Changing a minibinder against a Bacteroides fragilis beta-propeller

The target is a six-bladed beta-propeller from Bacteroides fragilis, and this sequence may be only part of the protein: MFILFSCKSTGDKTDCEVLHVDLVERPVPTEELFSKISVIPLETNDSSFLVRPVKVIIKDNGYYIVDEGVPAVFSFDEEGHLLHKIGKKGQGPGEYREIYDAVIKEKENAVYMLSPFGSLYVYSLDGKFIKEIKLPTRSNYQLIEELDSKYFVT

The starting binder has 70 residues: SDDDDSPANREWFLVIGIISRGGVETSRTFNLLVNKKEARILRKIYSDSGEIDQNSKYYQFVLDLIKKSQ

A model of the two together, with the target as the first chain:
Amino acid sequence: MFILFSCKSTGDKTDCEVLHVDLVERPVPTEELFSKISVIPLETNDSSFLVRPVKVIIKDNGYYIVDEGVPAVFSFDEEGHLLHKIGKKGQGPGEYREIYDAVIKEKENAVYMLSPFGSLYVYSLDGKFIKEIKLPTRSNYQLIEELDSKYFVT
Amino acid sequence: SDDDDSPANREWFLVIGIISRGGVETSRTFNLLVNKKEARILRKIYSDSGEIDQNSKYYQFVLDLIKKSQ
Repeated sequence: MFILFSCKSTGDKTDCEVLHVDLVERPVPTEELFSKISVIPLETNDSSFLVRPVKVIIKDNGYYIVDEGVPAVFSFDEEGHLLHKIGKKGQGPGEYREIYDAVIKEKENAVYMLSPFGSLYVYSLDGKFIKEIKLPTRSNYQLIEELDSKYFVT
Repeated sequence: SDDDDSPANREWFLVIGIISRGGVETSRTFNLLVNKKEARILRKIYSDSGEIDQNSKYYQFVLDLIKKSQ
């Protein structure tokens, strides 16, 4: 079964509308079709390319892709030109070992990147480290959601 | 991933579209990341018809891509 959904940029918990498509014999609701399809090539280069992209965040002025393989968040303009590689794996300030999820807070000019080891790494949208937020007592947070200009993790 | 995991498929294409119901566009969108071969097929299909409905011989192809990316 294919699931097509329309969401308000809220993680896995909030499929605002979920459409079920029966795939057993290709009978699908005759009412649904796919239109206005855009295919945008994403720029890569020798030192910055997607390895294991796991989430696409679409904004009015471009796209953000959370990649668990690098790991980092990559931003692109509307035409797919690479703007920034946000974040860096390492042991220095603002660096992390793993990132599982991220949210974009445009009003703050920031991306909040969730590490499973109890930290949020906050970077500006242009890739400058801002701060690390320690999360309470859990060591395996995996998802971050934005709700009403707040965040919570699970 | 290990899905025909070829590093040669590291060219990535973002596909974005609208889900229409009964000929009326909804506020719902879909997105997926595809390789170059898949992108070429989608561009050709879409340029030929402008829409992909259940009568298109490529309808199942689009559904399979969505399934694979989810």

The site is a largely hydrophobic stretch of strands and loops. The binder's first strand pairs with the target's backbone between L33 and L42, while its side chains reach target L50, P53, V56, I58 and Y63. Its second strand and helices gather around target F34, I37 and V39. Every structure and binding outcome here is computed, not measured. Each mutant is made from the best design so far, called the incumbent, and compared with it.

Is L14Y, which replaces a first-strand leucine resting on target L42, V56 and Y63, worth pursuing? No, it is predicted to bind far worse. The tyrosine adds contacts with target I40 and I58, but the pose shifts and binder I16 loses target I58 and Y63. The larger ring probably crowds its neighbor.

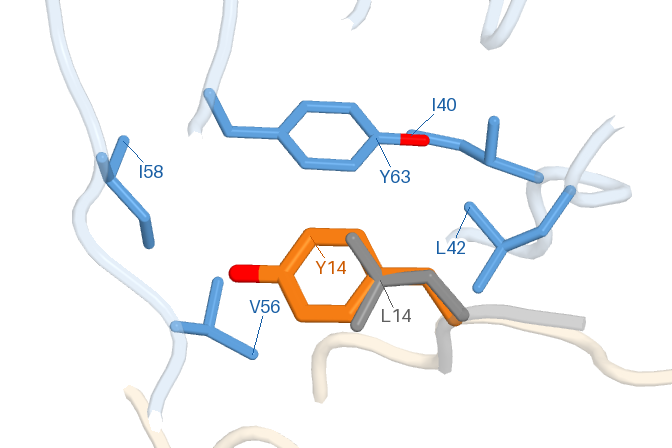
L14Y is shown with target I40, L42, V56, I58 and Y63, the old side chain gray, the new one orange and the target's residues blue. Each close-up shows one of several predicted models, with close polar atoms joined by dashes; the description keeps to bonds found in a majority of the models.

True or false: Y59F with L63A, in the second helix, where the tyrosine touches target F34 and the leucine grazes it, weakens binding? False; predicted binding is about the same. Both new residues meet target F34, suggesting that neither the hydroxyl nor the full leucine is needed here. The starting design remains the incumbent.

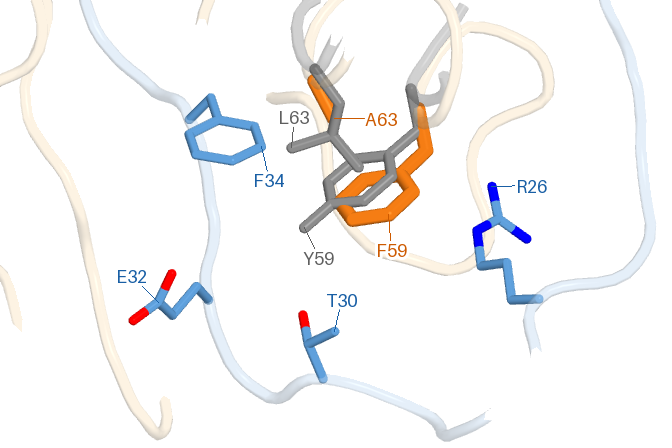
Y59F and L63A appear with target R26, T30, E32 and F34, the old binder laid onto the new pose.

Does the grip weaken or strengthen when L14Y, at the leucine against target L42, V56 and Y63, comes with R43Q, at a first-helix arginine hydrogen-bonded to the backbone of target V39? The modelled grip weakens greatly. The glutamine touches target V39 without that bond, and binder I16 again loses target I58. Since L14Y does great harm alone, R43Q need not be to blame.

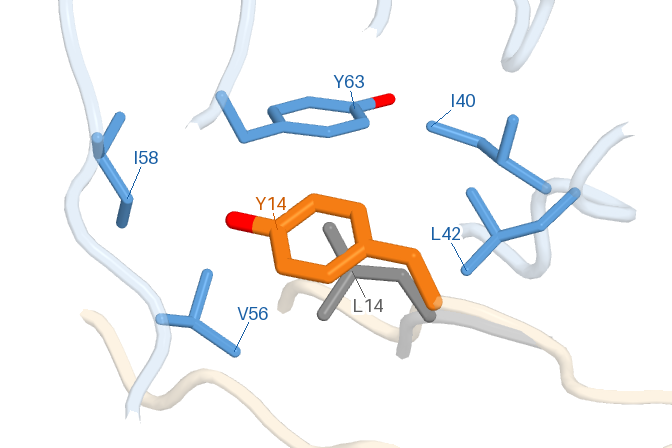
L14Y is shown among target I40, L42, V56, I58 and Y63.

Is R21K, at a first-strand arginine that only brushes target E31 and E32, worth taking up? Not for binding, which is predicted to be essentially unchanged. The lysine settles against target E32, as does binder Y59. Either positive side chain seems to suit this acidic patch.

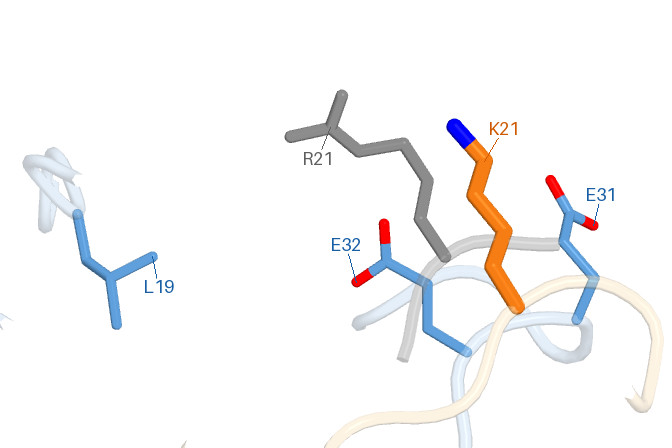
R21K is shown near target L19, E31 and E32.

E25Y replaces a second-strand glutamate salt-bridged to target K36, and Q54E a loop glutamine skimming target T30. Is it true that this mutant binds less well? No, it is predicted to bind better, and becomes the incumbent. The tyrosine has no stable target contact, the new glutamate only grazes target T30, E31 and E32, and binder R21 meets target E32 as binder R28 loses its salt bridge there. These contacts do not explain the gain, and neither change can be credited alone.

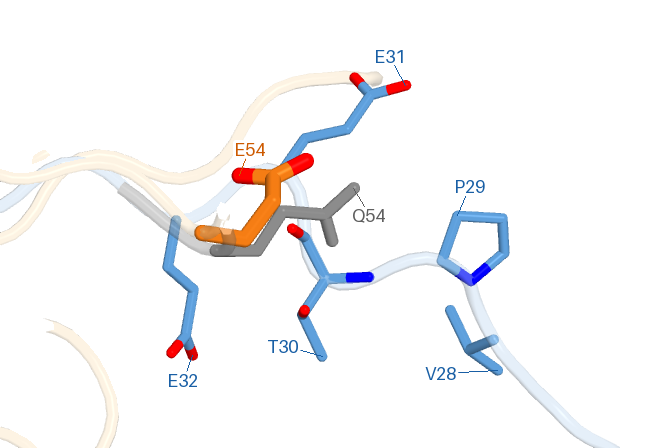
Q54E is shown beside the target stretch from V28 to E32.

What happens to the grip with Y46E and L63V, at helix residues lying against target I37 and F34 respectively? It is predicted to weaken greatly, and no reliable bound arrangement emerges. A charge may be poorly suited to the hydrophobic surface of target I37, though the two changes are not tested separately.

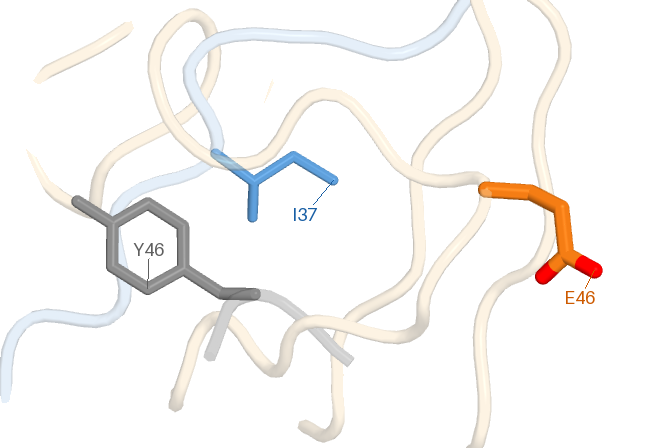
Y46E appears with target I37, the mutant laid onto the earlier design's pose.

Binder I18 pairs with the backbone of target S35 and leans on target K36. Is I18R worth pursuing? Not for binding; the prediction is about level. Arginine keeps both contacts, although binder F30 loses target F34. This position probably works mainly through its backbone.

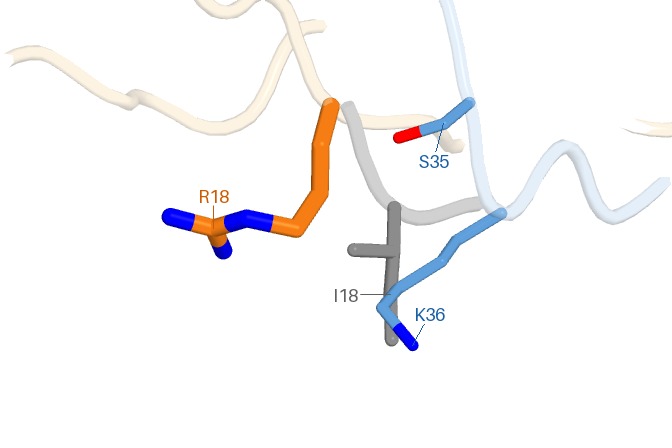
I18R is shown with target S35 and K36.

Binder W12 pairs with target L42, hydrogen-bonds to the backbone of target L50, and covers that leucine and target P53. True or false: W12L binds less well? True, far less well in the prediction, with no dependable pose. Leucine lacks both the broad ring and its hydrogen-bond donor, which likely anchor this end of the strand.

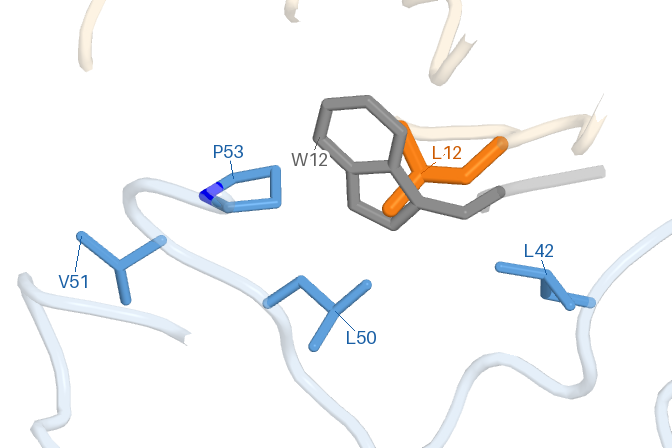
W12L is shown with target L42, L50, V51 and P53.

Does A39V, at a first-helix alanine in faint contact with target V39, loosen or tighten the grip? It loosens the predicted grip sharply, leaving no trustworthy placement for the binder. The faint contact explains little, but a branched valine may crowd the fold or destabilize the helix.

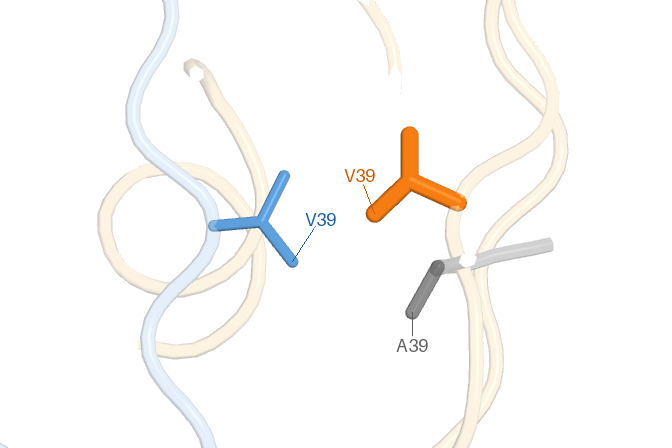
Binder A39V appears with target V39, the mutant laid onto the earlier design's pose.

Is anything gained by F13Y, at a first-strand ring lying on target V39 and P41? No, computed binding hardly moves. Tyrosine keeps both contacts, and binder E54 gains a hydrogen bond to the backbone of target T30. The shared ring appears to do the work.

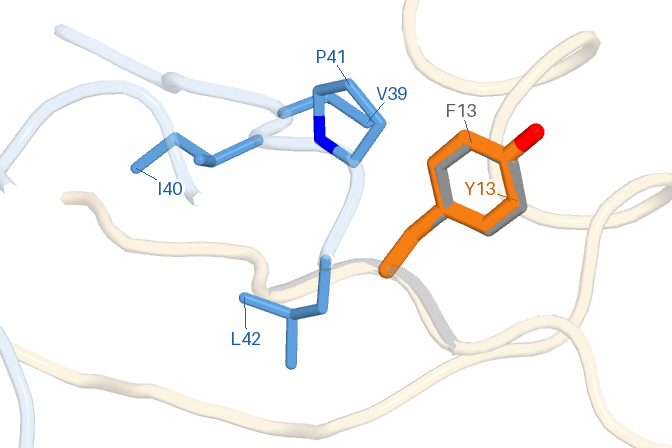
F13Y is shown along target V39, I40, P41 and L42.

I19V shortens a first-strand residue touching target F34, and L42F enlarges a first-helix residue that just reaches target V39. Is it true that together they weaken binding? Yes, predicted binding is far worse. The valine keeps target F34, but the phenylalanine meets target V54 and V56 in a shifted pose, and binder F30 and Y46 lose target I37. The ring may draw the helix out of place, although neither change is isolated.

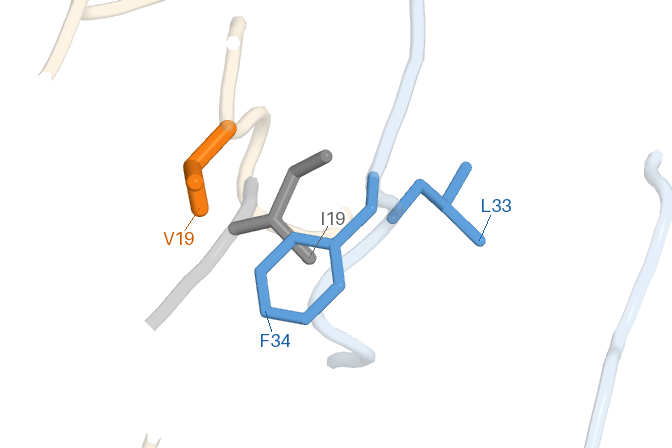
I19V appears with target L33 and F34, the old binder laid onto the new pose.

Does V62I, at a second-helix valine against target F34, weaken or strengthen the grip? Neither; the modelled grip is essentially unchanged. Isoleucine touches the same ring, so its extra carbon seems to fit without adding much.

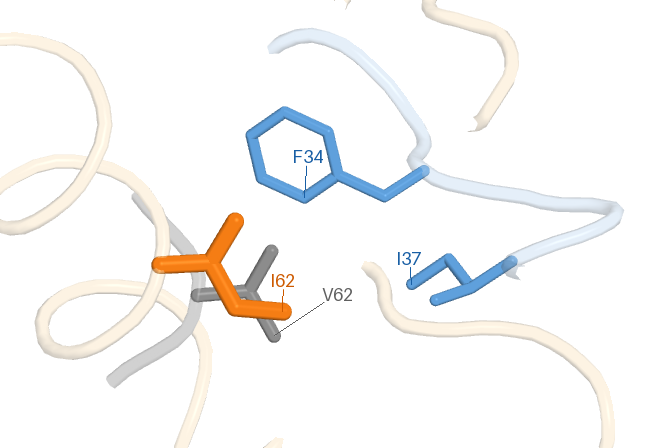
V62I is shown with target F34 and I37.

Is N9G, at a loop asparagine with no lasting target contact, worth pursuing? Yes, it is predicted to bind better, and joins E25Y and Q54E in the incumbent. Glycine makes no lasting contact either, but binder E54 gains a backbone hydrogen bond with target E32, despite bringing like charges close. The benefit is presumably indirect, perhaps from a more flexible approach to the first strand.

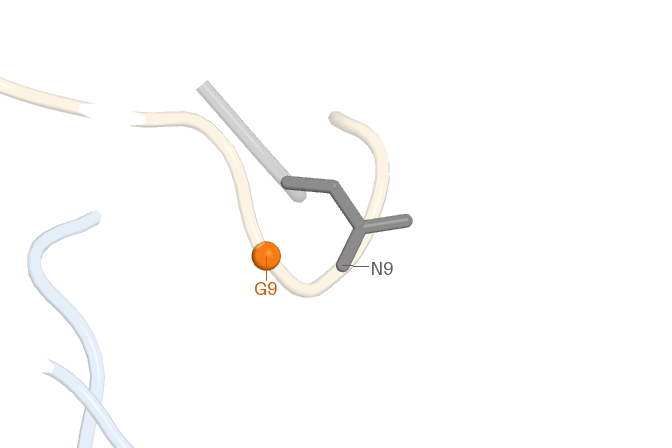
N9G is shown with no target residue close enough to draw.

True or false: L42F, at the leucine grazing target V39, weakens binding when combined with E54L, at the glutamate touching target E31 and backbone-bonded to target E32? True, and the predicted loss is large. The new leucine has no steady partner, the phenylalanine meets target P53 and V54, and binder F30 loses target I37. Both L42F mutants shift the pose, which casts suspicion on that ring without proving it responsible.

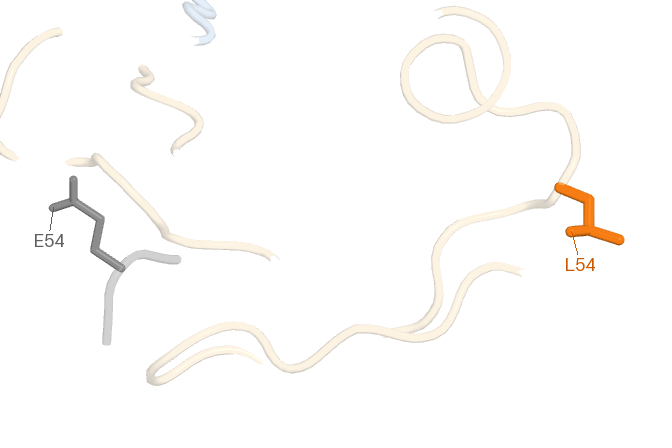
E54L appears with the old binder laid onto the new pose and no target residue near enough to draw.

Which way does the grip go with F13D, which replaces the ring on target V39 and P41? It is predicted to become far weaker. Aspartate still touches both and adds target I40, but binder W12 loses its hydrogen bond to target L50. Since tyrosine is tolerated, this nonpolar surface probably prefers a ring to a small charged group.

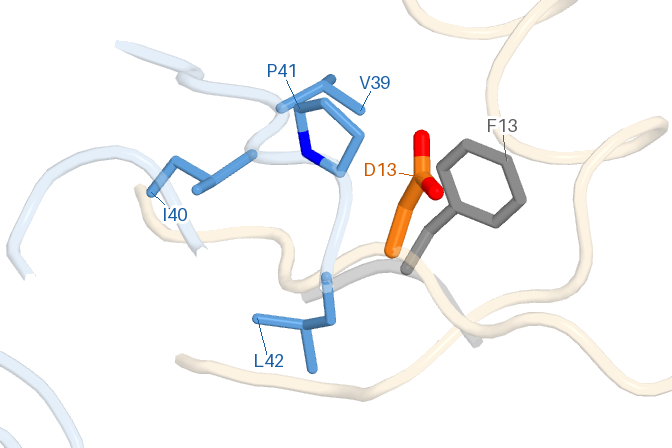
F13D is shown along target V39, I40, P41 and L42.

Binder R43 hydrogen-bonds to the backbone of target V39, and binder E51, in a loop, touches target L33 and S35. Is R43M with E51Q worth keeping? No, it is expected to bind far worse. Methionine touches target V39 without the bond, and glutamine keeps only target L33. Either loss could matter, and this mutant cannot separate them.

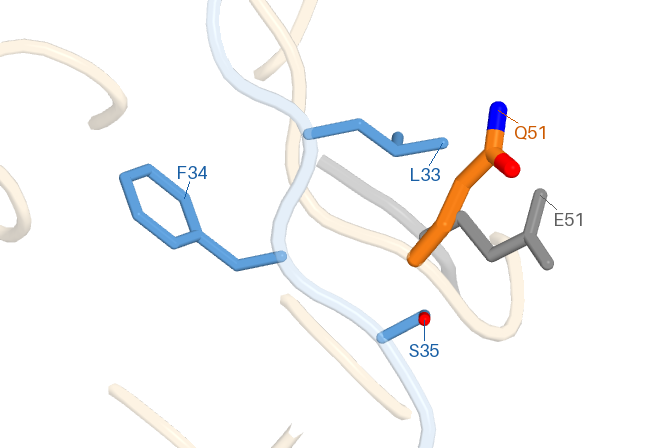
E51Q is shown with target L33, F34 and S35.

Binder Y46 lies against target S35, K36 and I37 and hydrogen-bonds to the backbone of that lysine. True or false: Y46F binds less well than the incumbent? False; it is predicted to bind better, and is kept. The pose shifts, placing the ring on target P41 and E79, while binder W12 gains packing against target L42 and binder L14 against target I40. Removing the hydroxyl may free the ring to find a better seat.

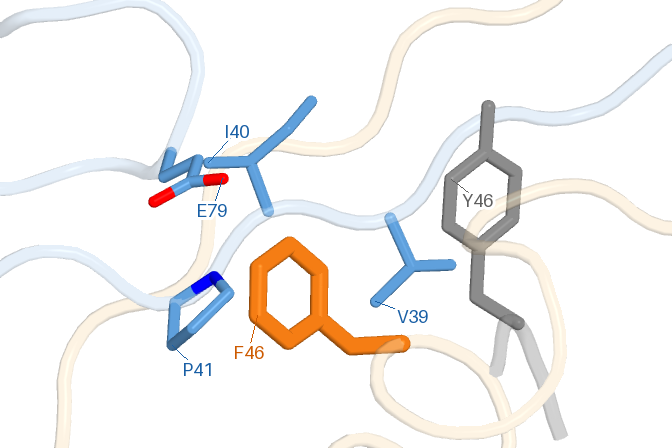
Y46F appears with target V39, I40, P41 and E79, the old binder laid onto the new pose.

The best design, predicted to bind far better than the start and with a confidently modelled interface, carries N9G, E25Y, Y46F and Q54E: SDDDDSPAGREWFLVIGIISRGGVYTSRTFNLLVNKKEARILRKIFSDSGEIDENSKYYQFVLDLIKKSQ

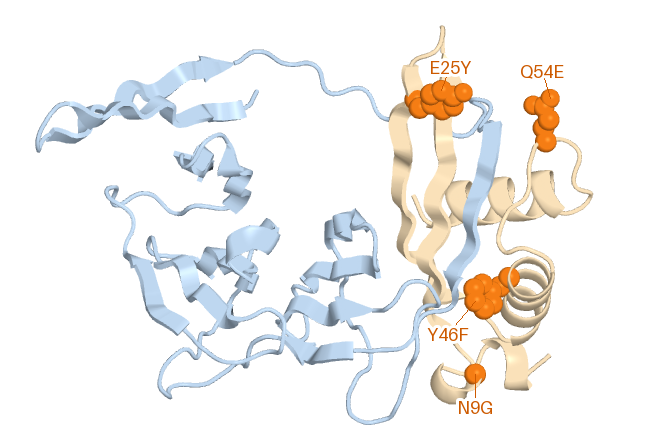
The whole final complex shows the target in pale blue, the binder in pale orange and the side chains that differ from the start as orange spheres.

What does this target want from a binder? The predictions favor a strand whose positions 12, 14, 16 and 18 pair with the target's backbone from L42 back to S35. They favor tryptophan at 12, an aromatic ring at 13 and leucine at 14, with I16 beside it on target I58 and Y63; position 18 accepts isoleucine or arginine. In the final pose, binder F46 sits on target P41, while binder Y59, V62 and L63 cover target F34 and I37, at positions that tolerate modest nonpolar changes in earlier designs. Glycine at 9 and the pair Y25 and E54 are also favored, for less clear reasons.

The predictions argue against leucine at binder position 12, aspartate at 13, tyrosine at 14 and valine at 39. On the weaker evidence of paired changes, they also discourage phenylalanine at 42, glutamate at 46, and replacing R43 and E51 together.